# Fitting a helical minibinder to a DUF3455 domain

How can a small helical protein grip a surface made of strands and loops? The target, a DUF3455 domain-containing protein from Laribacter hongkongensis, mixes nonpolar patches of valine and proline with polar side chains and exposed backbone. A binder has to cover the patches while replacing the hydrogen bonds that polar groups lose when water is pushed aside.

Target sequence: MSITIRKLPYPVVLLAALATWQAHADNVMLPEQIRVPAGSKEIAAMHAVGDLTYECKVQANDASAYSWQVLGPEAQLSAKNGKMKGRYYGPPATWEGADGSKVVAAQQAVAPNGAGNIPLQLAKATQTSGNGVFSKVQFVQRLDTVGGTAPNIPCSGMNAGTKHKVGYSADYVFWQ

Starting binder, 64 residues: MVDEIVAKYDPDNPVESIRELAKAFGLPYSTVEEFLEEELGKPASKATKAEFRKLAEKLEASRF

All structures and outcomes here are computer predictions, based on a model's assessment of the interface, and none is measured. Every swap is made in the binder, and each variant is compared with the current lead, which at first is the starting design.

## Helix 4 and the C-terminal end

What happens with S62Q? Binder Ser62, in helix 4, hydrogen-bonds to target Gln107 and rests against Pro119, while its backbone bonds to target Gln121 and Arg142. The modelled interaction gets much weaker, and the variant cannot be placed reliably. Glutamine is still polar but considerably longer, so it probably crowds a spot where the backbone must come close to the target.

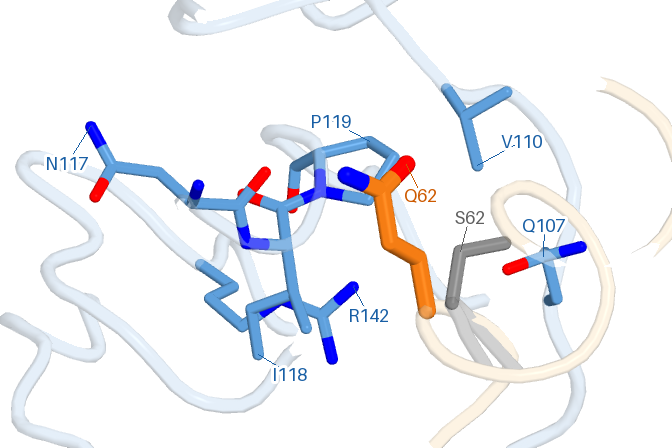
S62Q, with the variant laid onto the earlier pose, shows the old side chain in gray, the new one in orange and target residues, including Gln107, Pro119 and Arg142, in blue. These views use one predicted model apiece and draw its polar contacts as dashes; only those that persist from model to model count as bonds in the text.

How does K58S fare? Lys58, a turn earlier in the same helix, hydrogen-bonds to the backbone of target Gly114 and lies against Pro119. This variant is expected to be a weaker binder, and its position on the target is uncertain. Serine likely lacks the reach to do what lysine does with its long carbon chain and terminal amine.

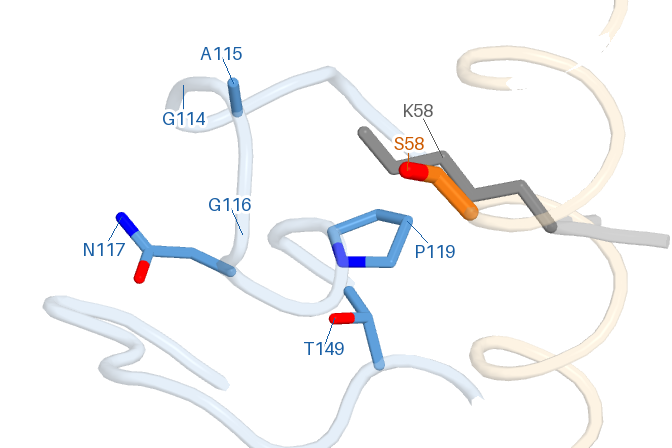
K58S is shown near target Gly114, Ala115, Asn117 and Pro119.

What does F35I/F64L do? Phe35, in helix 3, covers target Ala111, Pro112 and Pro119. The terminal Phe64 meets target Val70, Gly72, Pro73 and Pro91, and its backbone bonds to Tyr88 and Arg142. The modelled interaction becomes far weaker, with no dependable arrangement of the complex. Flat aromatic rings often fit well against prolines, and branched side chains may be poor substitutes, though either swap could be responsible.

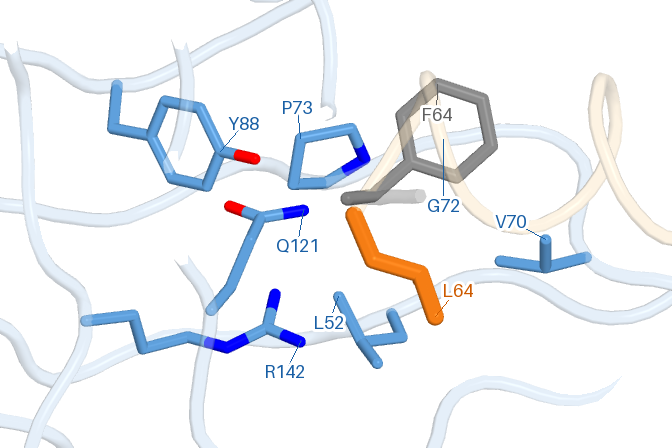
F64L is shown among target Val70, Pro73, Tyr88 and Arg142.

## Helices 1 and 4

How does D3Q/S62A compare? Asp3, in helix 1, touches target Gln59 and Ala60 and hydrogen-bonds to Ala60's backbone, while its own backbone bonds to target Asn61. Ser62 has its hydrogen bond to target Gln107. The pair is expected to make a stronger binder and becomes the current lead.

Gln3 keeps the Gln59 and Ala60 contacts, loses the Asn61 bond and gains one to target Gln69. Ala62 gives up the Gln107 bond but retains the Pro119 contact and its backbone bonds, suggesting that the hydroxyl is dispensable. Neither swap can be credited alone.

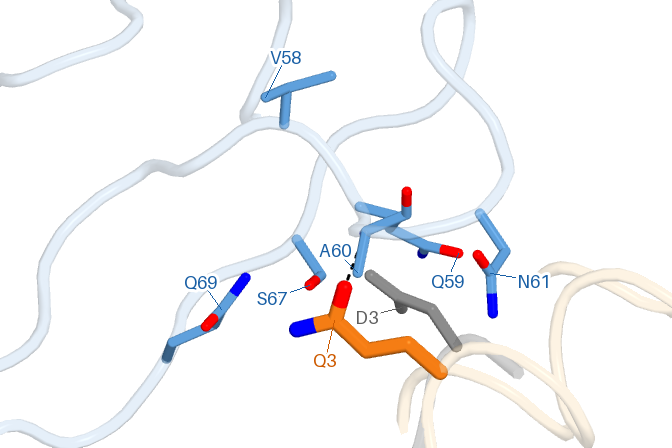
D3Q is shown beside target Gln59, Ala60, Asn61 and Gln69.

What follows from A62E? Ala62 sits against target Pro119, with its backbone bonded to Gln121 and Arg142. A much weaker binder is predicted, and no trustworthy pose emerges. Glutamate might seem a natural partner for that arginine, but it is about as long as glutamine, and the two results together suggest a limit on size.

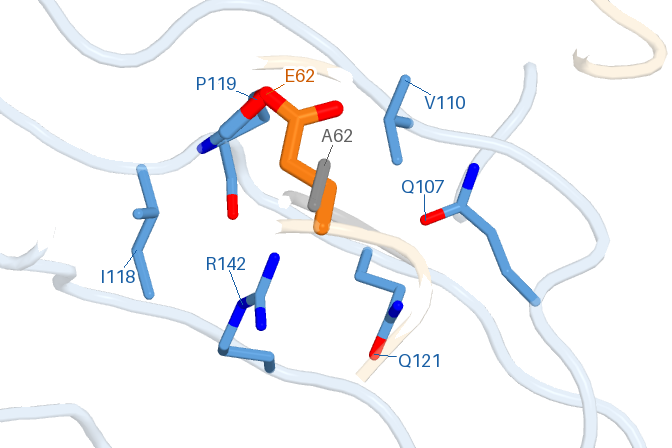
A62E is shown near target Gln107, Pro119, Gln121 and Arg142.

What about K49R? In the current lead, Lys49 of helix 4 forms a salt bridge with target Asp62. The modelled interaction gets far weaker, and the binder's placement becomes doubtful. Arginine keeps the positive charge, so its broader tip may be the difficulty, but the contacts do not explain so large an effect.

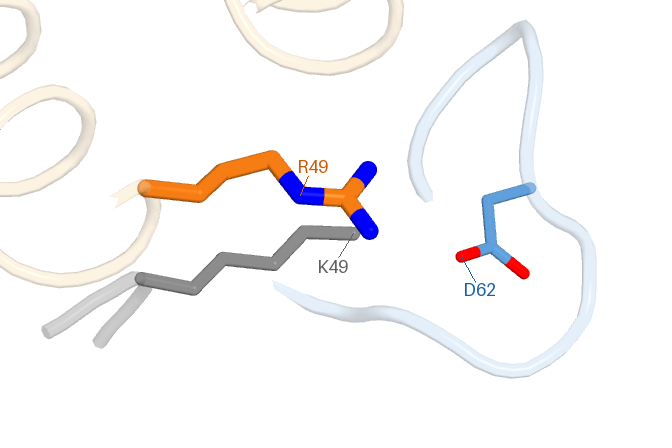
K49R is shown with target Asp62.

How does the interface respond to Q3E? Gln3 touches target Gln59 and Ala60 and hydrogen-bonds to Gln69 and the Ala60 backbone. The variant is expected to be a much weaker binder. Glu3 retains only the Gln59 contact, and binder Arg53 and Glu57 lose touch with target Ser67. The shape barely changes, so the likely cause is the added negative charge or the loss of the amide's ability to donate hydrogen bonds.

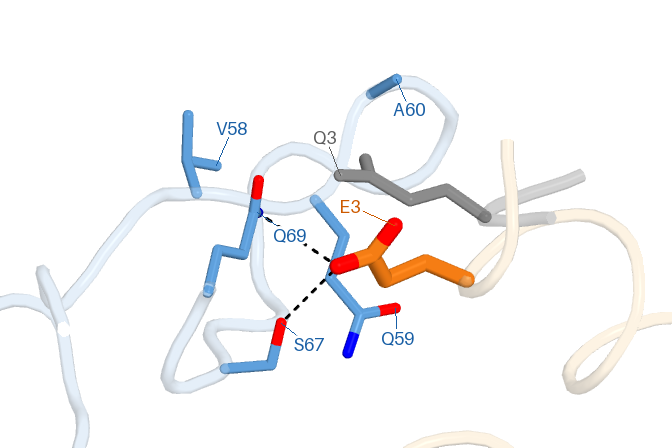
Q3E is shown near target Gln59, Ala60 and Gln69.

## The proline-rich patches

What comes of E34F? Glu34, in helix 3, leans on target Pro112. The modelled interaction is much weaker, and the variant finds no convincing position. Although rings often suit prolines, this one may be too bulky for its place, or the helix may need a polar surface here.

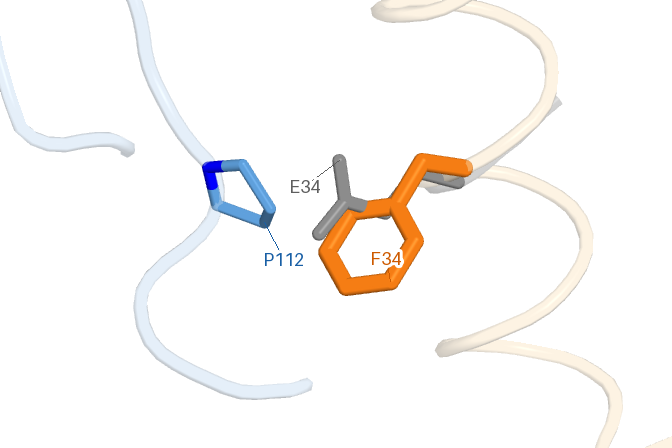
E34F is shown beside target Pro112.

Where does A62P/F64H lead? Ala62 touches target Pro119 and bonds through its backbone to Gln121 and Arg142, while Phe64 contacts target Val70, Pro73 and Pro91. The prediction is for a far weaker binder, without a reliable pose. Proline could distort the end of helix 4, and histidine brings a smaller, more polar ring to a nonpolar patch. Their effects cannot be separated.

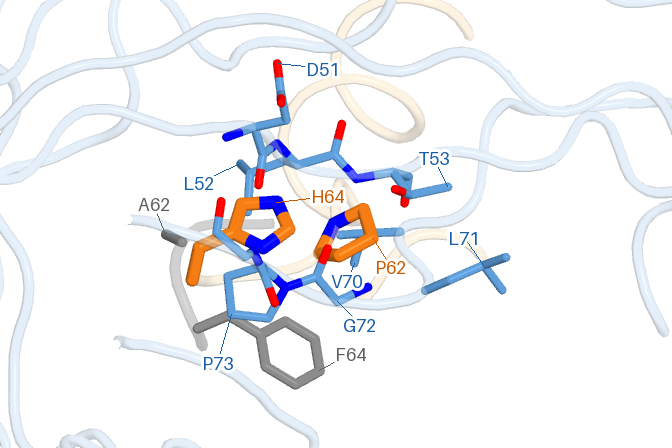
A62P/F64H is shown with the variant laid onto the earlier pose, near target Val70, Gly72 and Pro73.

What is the effect of F35I/R53E? Phe35 now spans target Val110, Ala111, Pro112 and Pro119, and Arg53, in helix 4, touches target Ser67. The modelled interaction gets much weaker, leaving the geometry unresolved. Both variants containing F35I fare badly, which hints that the ring matters. That swap is never tested alone, however, and the charge reversal at position 53 could also contribute.

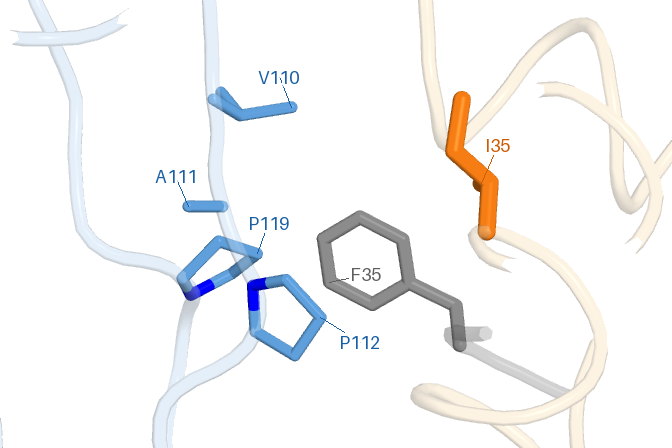
F35I, with the variant laid onto the earlier pose, is shown near target Val110, Ala111, Pro112 and Pro119.

## Behind the contact face

What does I18V change? Ile18 lies in helix 2 and has no lasting contact with the target. The modelled interaction gets stronger, and the swap joins the current lead. Val18 makes no steady contact either, while binder Gln3 stops resting against target Ala60 and binder Glu4 leaves target Asn61. Removing a methyl group may let the helices settle differently, but the contacts do not account for the gain.

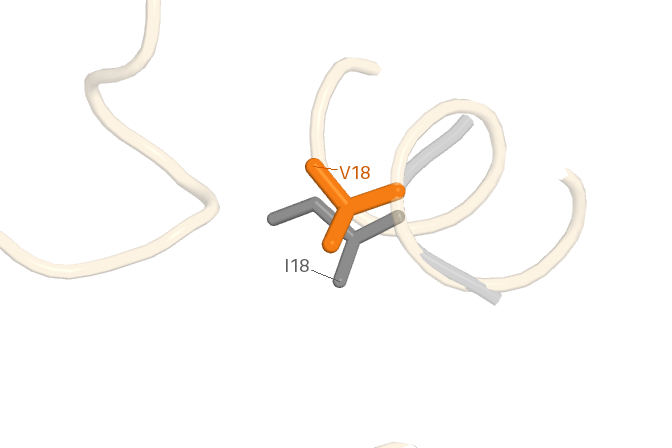
I18V is shown with no target residue close enough to draw.

And A47V? Ala47, in the loop before helix 4, also has no regular partner on the target. This variant is expected to be a much stronger binder and takes over as the current lead.

Val47 likewise stays off the interface, but contacts shift elsewhere. Binder Val2 meets target Ser67, and binder Glu39 meets target Pro112 and Gly114. Meanwhile binder Glu38 leaves target Gly114, and binder Arg53 no longer rests against target Ser67. The larger side chain may steady the loop and reposition the helices, which would be an indirect effect.

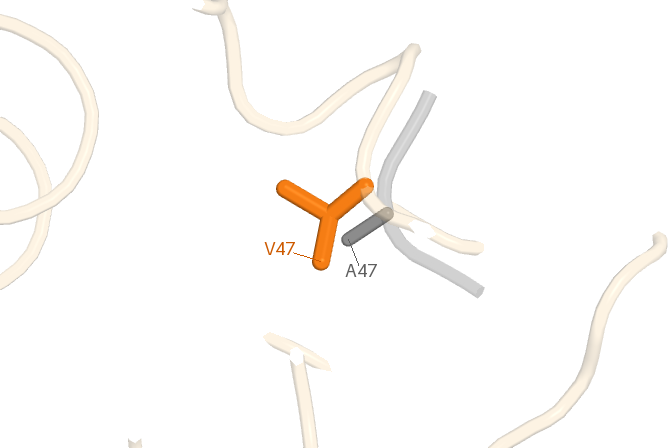
A47V is shown with no target residue within drawing range.

## The face of helix 3

What happens with E38I? Glu38 lies against target Pro112. The modelled interaction is about as strong as before, and the current lead is retained. Ile38 touches the same proline, and binder Glu39 gains hydrogen bonds to the backbone of target Asn113 and Gly114. The contact at position 38 appears to need no charge.

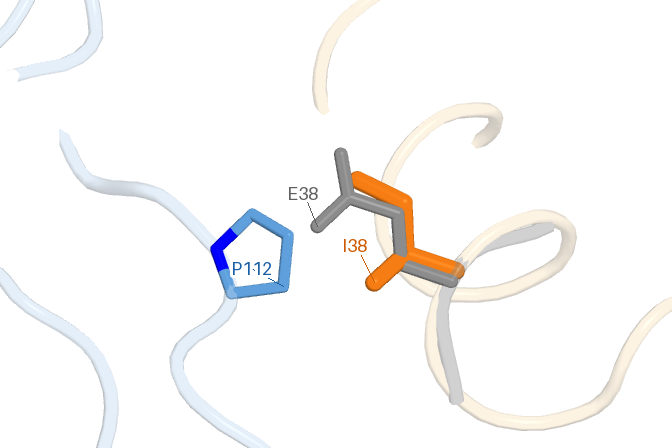
E38I is shown beside target Pro112.

How does T31V fare? Thr31 touches target Val110. Predicted binding is essentially unchanged, so the swap is not carried forward. Val31 makes the same contact, probably because valine shares threonine's branched shape and the hydroxyl adds little.

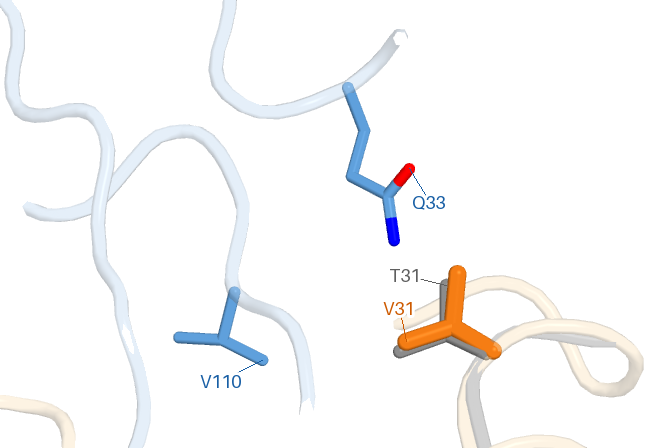
T31V is shown with target Gln33 and Val110.

## Around the rim and along the tail

What does Q3D/K58M bring? By now Gln3 lies against target Lys57, Ala65 and Tyr66, with its backbone bonded to Ser67. Lys58 touches target Pro119 and bonds to the backbone of Gly114, Ala115 and Asn117. A much weaker binder is expected.

The pose shifts, Asp3 touches and bonds to target Ala60, and Met58 has no persistent contact. Methionine has length but no amine to offer the loop's carbonyls. Either swap may matter, since K58S and Q3E each weaken the modelled interaction alone.

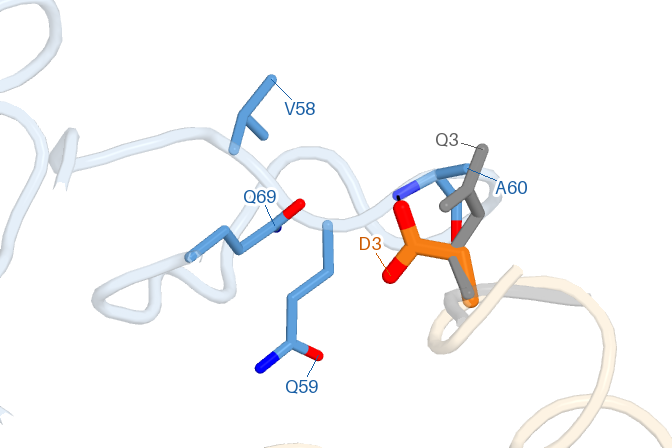
Q3D is shown with the old binder laid onto the new pose, near target Gln59, Ala60 and Gln69.

How does A7L/L27H compare? Ala7, in helix 1, touches target Ala65, and Leu27, in a binder loop, touches target Val110. The modelled interaction gets weaker. His27 still meets Val110, but Leu7 contacts target Gln59 instead of Ala65, and binder Val2, Gln3 and Glu4 each lose a contact. Leucine's bulk may displace helix 1, or histidine may suit the valine less well.

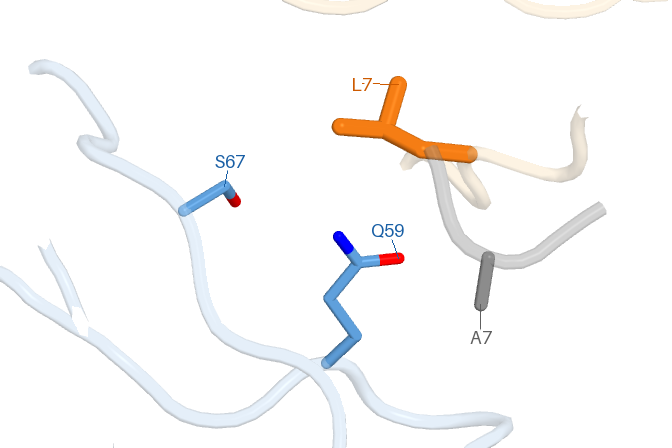
A7L is shown with the old binder laid onto the new pose, near target Gln59 and Ser67.

What results from T31N? Thr31 rests against target Val110. This variant is predicted to be a weaker binder. Asn31 touches target Ala109 and hydrogen-bonds to the backbone of Val110, while binder Glu34 loses its bond to target Gln33 and helix 1 loses contacts too. Since threonine and valine perform alike, a compact, branched side chain seems more useful here than the new hydrogen bond.

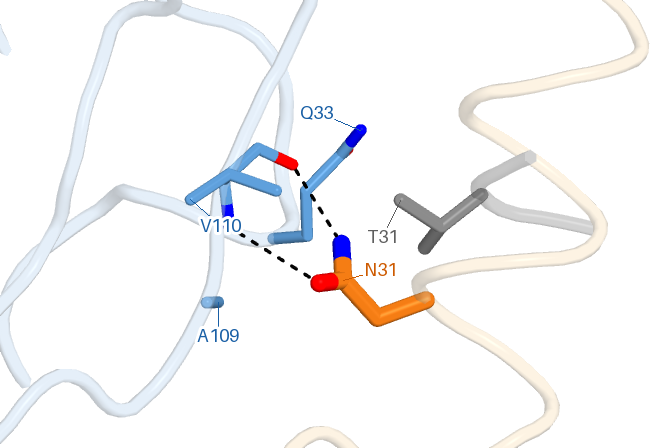
T31N is shown near target Gln33, Ala109 and Val110.

What about R63N/F64N? The backbone of Arg63 bonds to target Gln107. Phe64 covers target Val70, Pro73 and Pro91, with its backbone bonded to Tyr88. The modelled interaction becomes far weaker, and the complex cannot be pinned down. A small amide probably covers that nonpolar patch poorly. Every variant lacking Phe64 fares badly, although each also carries another swap.

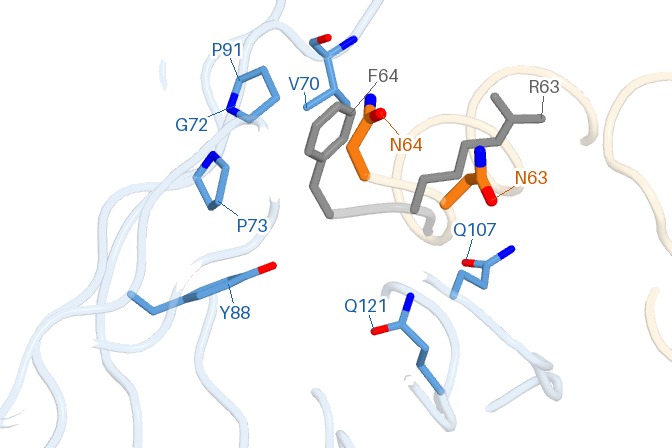
R63N/F64N, with the variant laid onto the earlier pose, is shown near target Val70, Pro73, Tyr88, Pro91 and Gln107.

## The interface as a whole

The best design carries D3Q/I18V/A47V/S62A. It has a confidently modelled interface and is expected to be a much stronger binder than the starting design.

Final sequence: MVQEIVAKYDPDNPVESVRELAKAFGLPYSTVEEFLEEELGKPASKVTKAEFRKLAEKLEAARF

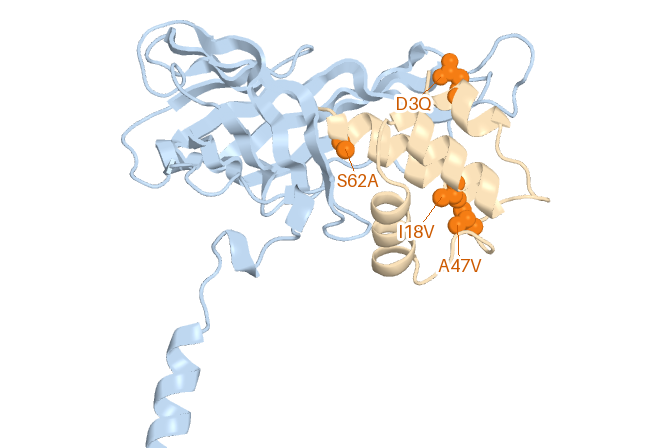
The final complex shows the target in pale blue and the binder in pale orange, with side chains that differ from the start as orange spheres.

The predictions favor a small residue at binder position 62, with its backbone close to target Gln121 and Arg142, and a lysine at 58 to reach the backbone of the target's Gly114 to Asn117 loop. They also favor keeping Phe35 against target Pro112 and Pro119, and Phe64 against target Val70, Pro73 and Pro91, though the evidence for both rings comes from paired swaps.

At the rim, they prefer glutamine to glutamate at binder position 3, and threonine or valine to asparagine at 31. Position 38 accepts either glutamate or isoleucine. Behind the interface, valines at 18 and 47 strengthen the modelled interaction without steadily touching the target. The choices to avoid, on these predictions, are long side chains at 62, loss of the amine at 58, phenylalanine at 34 and arginine at 49.